Designing a minibinder against spermidine N(1)-acetyltransferase

This site on spermidine N(1)-acetyltransferase from Bacteroidota mixes aromatic and aliphatic side chains with charged groups and exposed backbone. A binder has to cover the oily parts without stranding the polar ones, which give up water as the surfaces meet. The starting point is a helical minibinder of 64 residues. All structures and binding effects here are model predictions, not experimental findings.

Target sequence: MIYHSILETPEIALRAIEPEDIELLYRWENNSEVWIISSTIAPFSRDILKKYIENSHLDIYSIKQLRLMIDCKKTKNTIGAIDLYNFDPHNRRTGVGIFVEPQFSAQGYGEKSLRCVLEYCKDVLFLDQVYSEITSINTPSLELFKKVGFETNGMKKSWIKTPDGYIDEYILQYIF

Starting binder: MSPYEEFMELMDQGKYKEADELTEKVQKEVKNSDDPDLWLIYVAMEQVMFAHSKDPEFKEKLKQ

The predicted pose of the binder on its target:
């Protein structure tokens, strides 16, 4: 079982959501200025995934997301999350979003985590590409994704309505 | 019985080594397939295995 080593480095570990993470996720969603994981899909903990499967003859086509928590090994804190969303089995692609708490930003944790998840997408999930949709005003996220090797290949003009008007949204891709 | 149903029965019985072996079998098939249904089955199995990955009992039984 090799995928466990892909999701772990000396500095960070990527893990499934556990019930204990609910308080932390609520705190992050109330932090209005930081890019937050927009997905509200149920956590993928052992208990939740088991209950989800047990409670229905699940249509496996409804499984569209995987959420990973980012643990910092140095501080032993959970410092962020990665969301794989819009799984597309036919086109072998997924969307990716990442959030790192501001106090842990600019320390390389986002880069390390994103590189781990890209390797997981390629070598474990057999995806052919990963993409991200990042608003034009989210400069830290744009810089992070470009640093990792994503290319800006599209822009949706006036895509997101804000109180101050519309802003553009970029489409970034990492093609394996 | 589908591979996913067989997998879930093994997991429910605590037969984690057998479930892992079935997952590896399906993984080999997915690696060389364009079938989106097989991919979804594999990803579902992978997500269940991943959710168990930090459980000490799971780790211990997987090595037996």
């Amino acid at each position: 079982m090799i995928y466990h080593s892909i999701l772990e480095t000396p500095e960070i570990a990527l893990r499934a959501i556990e019930p204990e993470d609910i308080e932390l996720l609520y705190r992050w969603e109330n932090n209005s200025e930081v890019w937050i994981i927009s997905s509200t899909i149920a956590p993928f903990s052992r208990d939740i995934l088991k209950k989800y499967i047990e409670n229905s003859h699940l249509d496996i086509y409804s499984i569209k997301q995987l959420r990973l928590m980012i643990d910092c090994k140095k501080t032993k804190n959970t410092i962020g999350a990665i969301d794989l969303y819009n799984f597309d089995p036919h086109n072998r692609r997924t969307g990716v979003g990442i959030f790192v708490e501001p106090q842990f930003s600019a320390q390389g944790y986002g880069e390390k985590s994103l590189r781990c998840v890209l390797e997981y997408c390629k070598d474990v999930l057999f995806l052919d590409q990963v993409y991200s949709e990042i608003t034009s005003i989210n400069t830290p996220s744009l810089e992070l994704f470009k640093k990792v090797g994503f290319e800006t290949n599209g822009m949706k003009k006036s895509w997101i309505k804000t109180p101050d008007g519309y802003i553009d949204e970029y489409i970034l891709q990492y093609i394996f | 019985m589908s591979p996913y149903e067989e997998f879930m029965e093994l997991m429910d019985q605590g037969k984690y080594k057998e479930a892992d072996e079935l997952t590896e079998k399906v993984q080999k098939e997915v690696k060389n397939s364009d079938d989106p249904d097989l991919w979804l089955i594999y990803v579902a199995m992978e997500q269940v295995m991943f959710a168990h990955s930090k459980d000490p009992e799971f780790k211990e039984k997987l090595k037996q």

Each step makes a pair of replacements in the binder and is compared with the working design, the best so far.

Step 1 changes Y to W at position 42 and Q to T at position 47, both in helix 3. Y42 hydrogen-bonds to the target's V124 backbone and rests against its F126; Q47 bonds to the target's Q65 backbone and touches its L66. The variant is far less likely to bind, by the model, and has no reliable placement. Tryptophan may fit poorly where tyrosine's hydroxyl sat, though threonine could also be responsible.

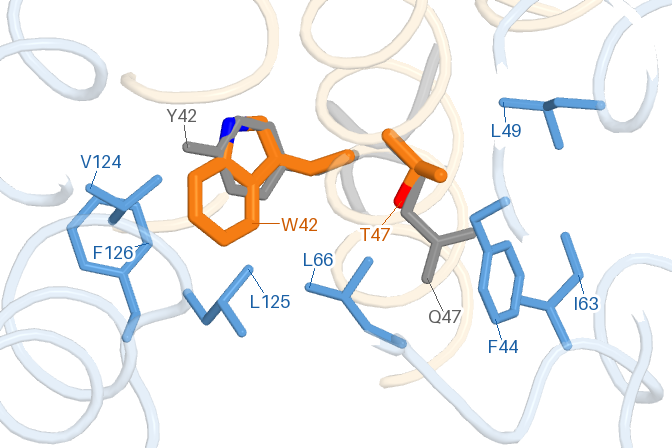
Y to W at position 42 and Q to T at position 47, overlaid on the earlier pose near target L66, V124 and F126, with old side chains gray, new ones orange and the target blue. These views use one predicted model apiece and draw its polar contacts as dashes; a bond that most other predictions lack is treated as absent in the text.

Step 2 tries E to S at position 46 and M to G at position 49. E46 lies against target Y3 and V124, while M49 grazes target M1 and Y3. The pair underperforms in silico. The binder shifts, its F7 and D20 meet target I2, and the small new residues only skim the surface. Lost bulk and glycine's weak helix preference are plausible causes.

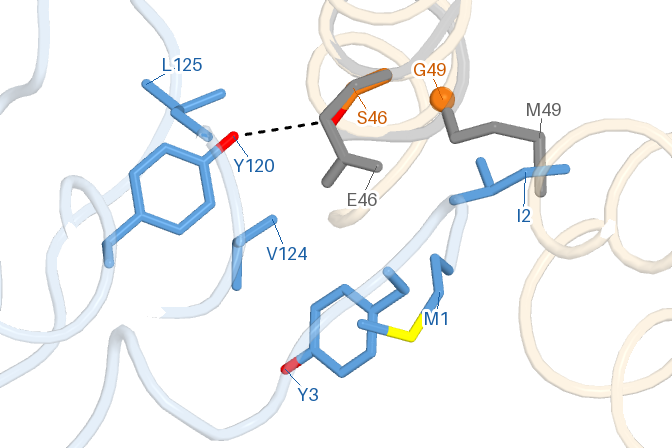
E to S at position 46 and M to G at position 49, near target M1, I2, Y3 and V124.

Step 3 makes D to P at position 35, a loop residue brushing target R92, and H to N at position 52, which has no lasting target contact. This is predicted to destabilize the complex severely. No dependable pose emerges, and the sparse original contacts do not explain why.

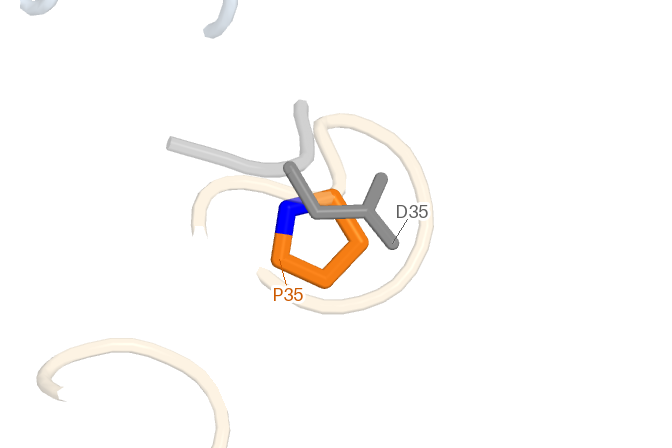
D to P at position 35, with no target residue close enough to draw.

In step 4, the replacements are V to R at position 30, which touches target F126, and L to F at position 62, which touches target M1. The variant underperforms badly in silico, and the model cannot settle on a placement. A long charged residue or a larger ring may disrupt these nonpolar contacts.

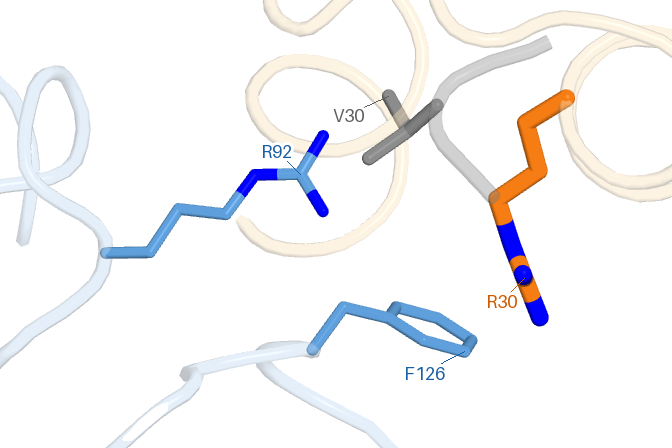
V to R at position 30, near target R92 and F126.

Step 5 alters helix 2, with E to L at position 24 and Q to R at position 27. E24 grazes target M1, and Q27 leans on target F126. By the model, this variant is more likely to bind, and it becomes the working design. R27 keeps the F126 contact and hydrogen-bonds to the backbone of target D123 and V124, while L24 finds no consistent partner. Binder D20 gains a bond to the target's M1 backbone, and binder E46 one to target H4. Arginine's reach toward backbone carbonyls probably helps, though its effect is not isolated.

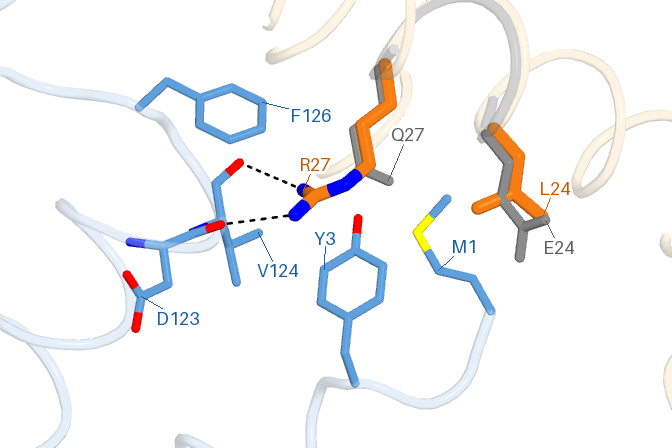
E to L at position 24 and Q to R at position 27, near target M1, D123, V124 and F126.

Step 6 introduces D to F at position 20 and K to I at position 31. D20 holds that bond to target M1, and K31 lies along target F126. A large destabilization is predicted, with no trustworthy pose. Phenylalanine cannot replace aspartate's hydrogen bonding, and branched isoleucine may follow the target's ring less well than lysine.

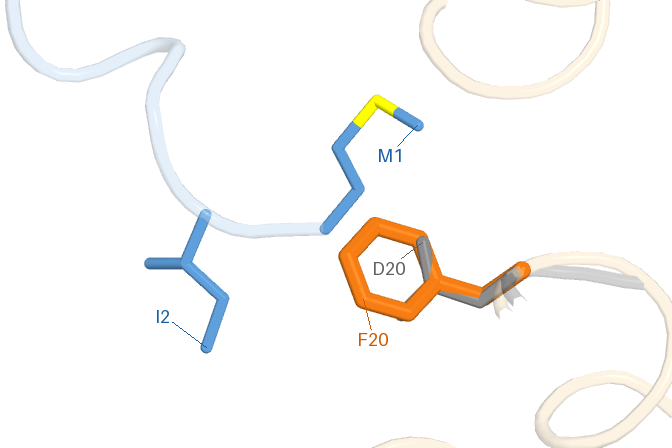
D to F at position 20, overlaid on the earlier pose beside target M1 and I2.

Step 7 pairs D to F at position 20, the partner of the target's M1 backbone, with A to R at position 44, which touches target I60. The model rates binding much less likely. F20 contacts M1 without the hydrogen bond, R44 forms a salt bridge with target D59, and binder V43 leaves target F87 for I60. The new bridge apparently cannot offset the losses. Suspicion falls on F20, although it is never tested alone.

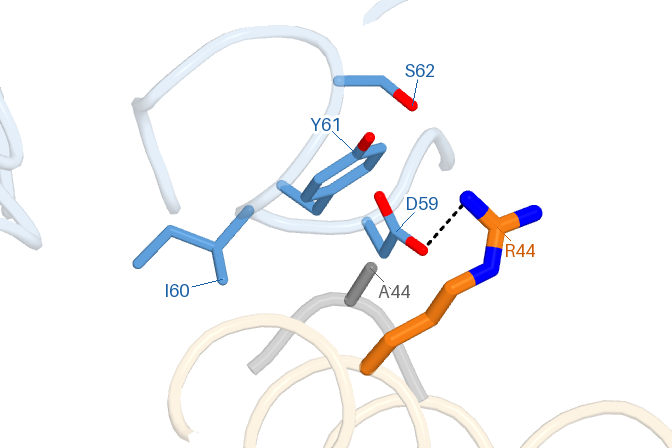
A to R at position 44, near target D59, I60 and Y61.

Step 8 takes I to K at position 41, which brushes target Y61, and E to F at position 46, which touches target Y3 and V124 and bonds to H4. In silico, it underperforms by a wide margin. K41 has no regular partner. F46 spreads across target I2, Y3, Y120 and V124, but binder D20 switches from M1 to Y3, and contacts with target F87 and I60 disappear. The ring may be bulky enough to disturb the seating elsewhere.

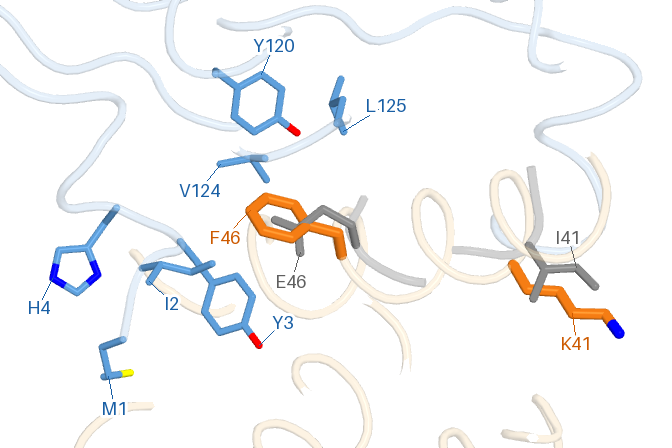
I to K at position 41 and E to F at position 46, near target I2, Y3, Y120 and V124.

Step 9 combines L to F at position 40, set against target Y61 and P89, with E to R at position 46, beside target Y3, H4 and V124. The replacements are predicted to destabilize the complex greatly, and its arrangement becomes uncertain. Crowding at either position could be the cause.

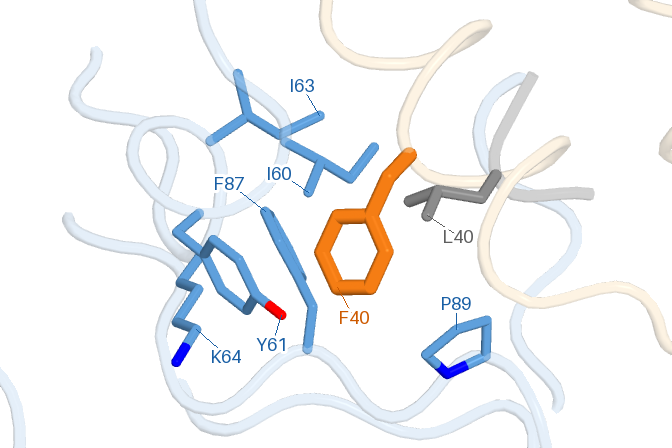
L to F at position 40, near target Y61, F87 and P89.

Step 10 tests Y to F at position 42 and K to L at position 54. Y42 bonds to the target's V124 backbone and touches F126; the loop residue K54 forms a salt bridge with target E8. Binding is far less likely, by the model. F42 lies against target V124 and L125, L54 meets target R15, and binder D20 loses its M1 bond. Both replacements remove polar interactions, which nonpolar contact seems not to repay.

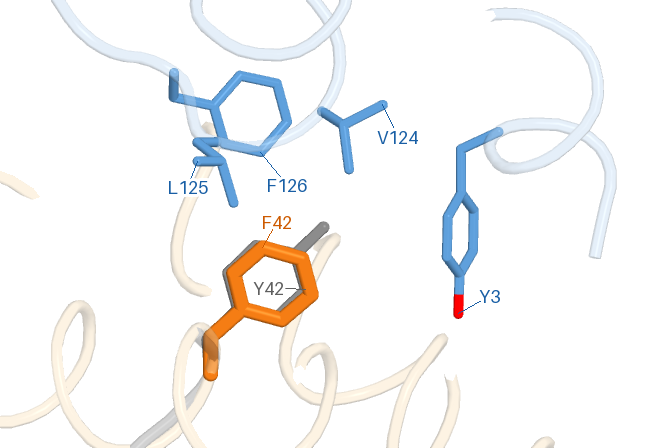
Y to F at position 42, near target V124, L125 and F126.

Step 11 brings E to L at position 46, next to target Y3, H4 and V124, and K to E at position 54, the partner of target E8. The variant outperforms the working design in silico and takes its place. L46 rests on target Y3, and the backbone at binder positions 49 and 50 now hydrogen-bonds to that tyrosine. E54 only grazes target H4. Leucine plausibly covers Y3 without the cost of burying a charge, and the E8 bridge appears dispensable.

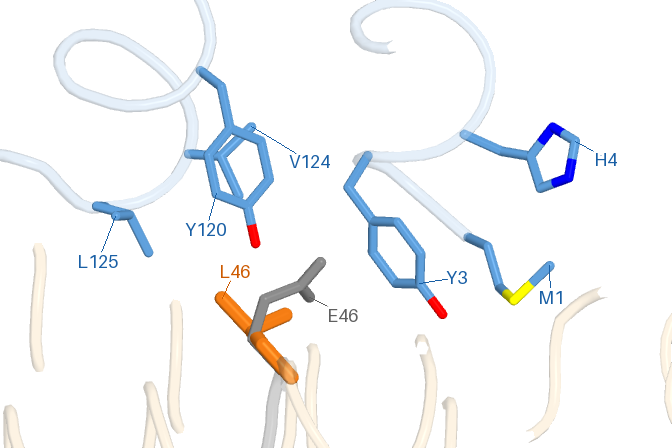
E to L at position 46, near target Y3, H4 and V124.

Step 12 makes F to L at position 50 and E to R at position 54. F50 touches target Y3, L7, R15, A16 and L68, with its backbone bonded to Y3; E54 skims target H4. The pair is predicted to stabilize the complex and is carried forward. L50 sits against target H4, L7 and A16, its backbone now bonded to H4, and binder M49 loses its Y3 bond. R54 forms salt bridges with target E18 and D71, despite lying close to the positive R15. These bridges may drive the gain, perhaps with the smaller leucine making room.

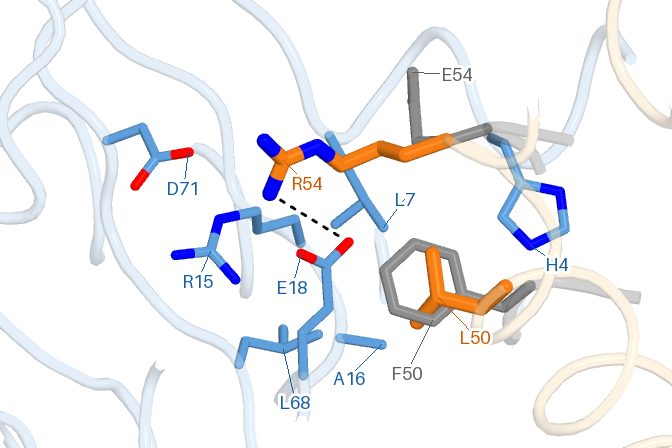
F to L at position 50 and E to R at position 54, near target H4, L7, R15, E18 and D71.

Step 13 changes Y to F at position 4, where helix 1 meets target H57 and I60, and Q to L at position 47, which bonds to the target's Q65 backbone and touches L66. Predicted binding is essentially unchanged, so the working design stays. F4 retains I60 and L47 retains L66. The Q47 hydrogen bond therefore seems optional, at least with leucine in its place.

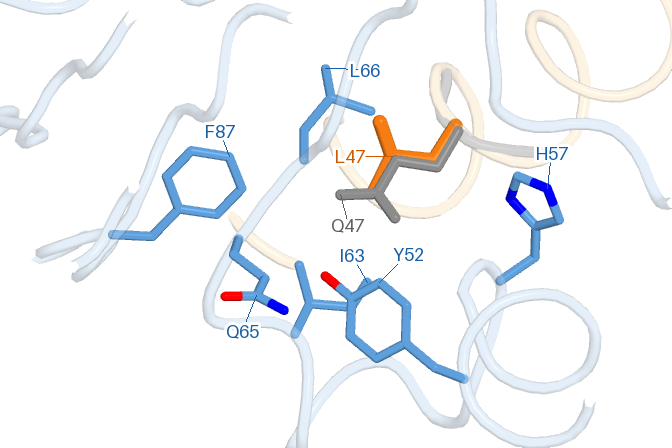
Q to L at position 47, near target Q65, L66 and F87.

Step 14 tries Y to H at position 4, against target H57 and I60, and I to M at position 41, also against I60. The variant performs about equally in silico and is not adopted. Neither new residue keeps a lasting target contact, while binder L40 moves from target Y61 to K64 and binder V43 regains F87. This edge of the interface appears adaptable.

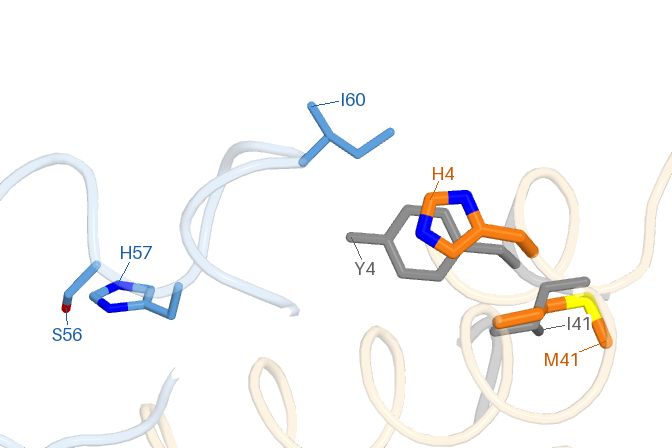
Y to H at position 4 and I to M at position 41, near target S56, H57 and I60.

Step 15 uses L to K at position 40, which touches target Y61 and P89, and L to F at position 50, which touches target H4, L7 and A16. The model finds this much less likely to bind. K40 keeps only P89, while F50 extends to target R15 and L68. Since earlier working designs tolerate F50, lysine on a nonpolar patch is the likelier cause, though the ring might suit R54 poorly.

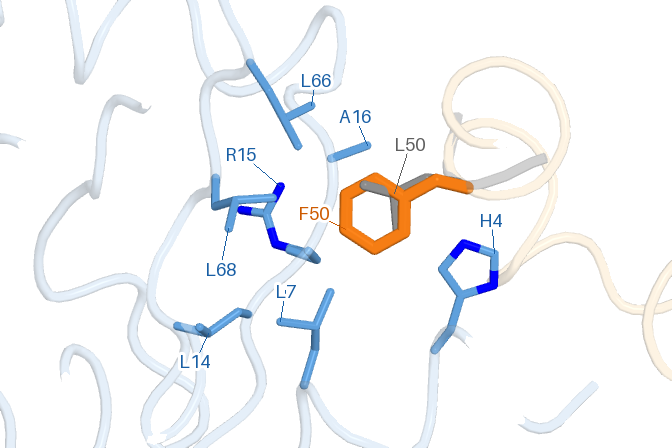
L to F at position 50, near target L7, R15, A16 and L68.

Step 16 applies L to M at position 46, on target Y3, and L to R at position 50, among target H4, L7 and A16. Strong destabilization of the complex is predicted. M46 still meets Y3, but R50 keeps only L7 and loses the backbone bond to H4. A positive charge probably suits this largely nonpolar patch near target R15 poorly.

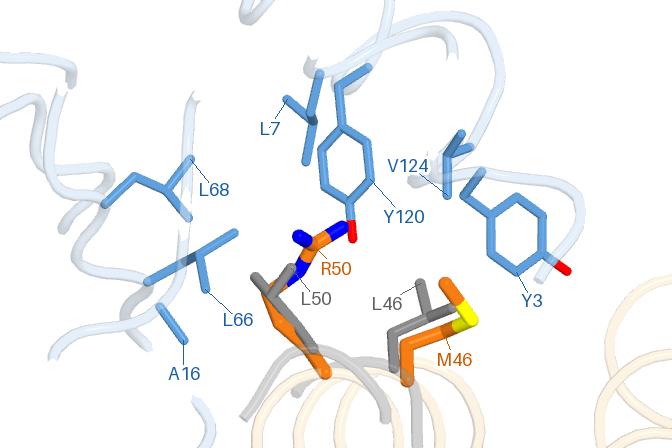
L to M at position 46 and L to R at position 50, near target Y3, L7 and A16.

Step 17 joins K to M at position 31 with Y to F at position 42. Both old residues touch target F126, and Y42 also bonds to the target's V124 backbone. The pair heavily underperforms in silico. Both new residues still reach F126, but the hydrogen bond is gone. Every variant without Y42 fares poorly, which suggests that its hydroxyl matters, although each carries a second replacement.

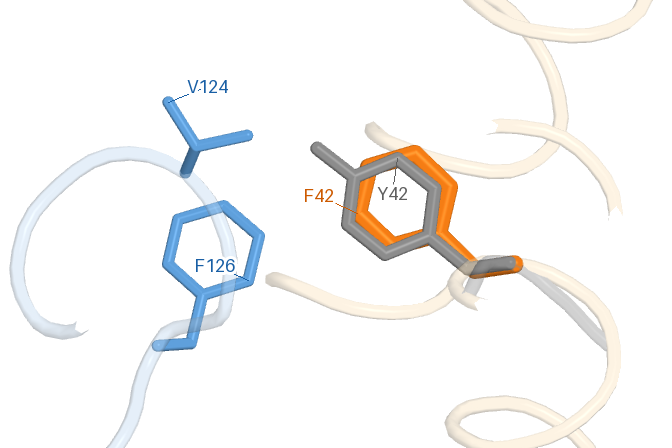
Y to F at position 42, beside target V124 and F126.

The best design overall comes from step 12. It carries L24, R27, L46, L50 and R54, has a confidently modelled interface, and is far more likely to bind than the start, by the model.

Final binder: MSPYEEFMELMDQGKYKEADELTLKVRKEVKNSDDPDLWLIYVAMLQVMLAHSRDPEFKEKLKQ

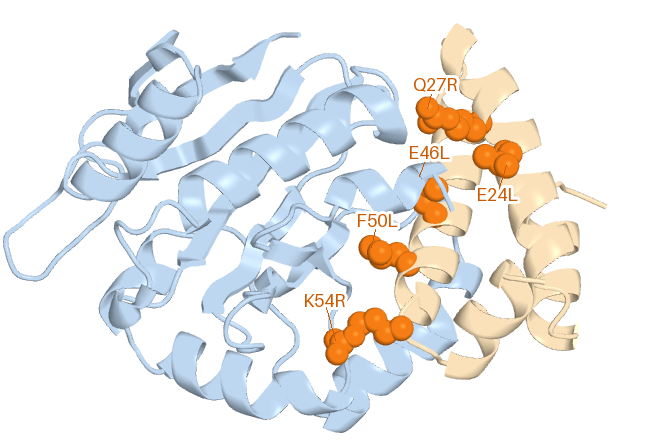
The final complex, with the target pale blue, the binder pale orange and side chains that differ from the start as orange spheres.

The predictions favor a binder that covers target F126 and hydrogen-bonds to the neighboring backbone. Binder R27 and Y42 do both, supported by V30 and K31 against the ring. Binder W39, never varied, bonds to the target's L125 backbone and touches F87, P89, R92 and L127.

Along helix 3, the model prefers medium-sized nonpolar side chains: leucine at 40 for target Y61 and P89, at 46 for Y3, and at 50 for L7 and A16. In the final model, binder T23 and L24 also flank target Y3, and D20 hydrogen-bonds to it. Arginine at 54 suits the target's acidic E18 and D71. Positions 4, 41 and 47 allow some variation.

Because replacements come in pairs, the cautions are inferences. The predictions argue against losing the hydroxyl at 42 or the polar group at 20, placing positive charges at 30, 40, 46 or 50, and fitting phenylalanine at 40 or 46. An added salt bridge or a broader contact does not by itself improve predicted binding.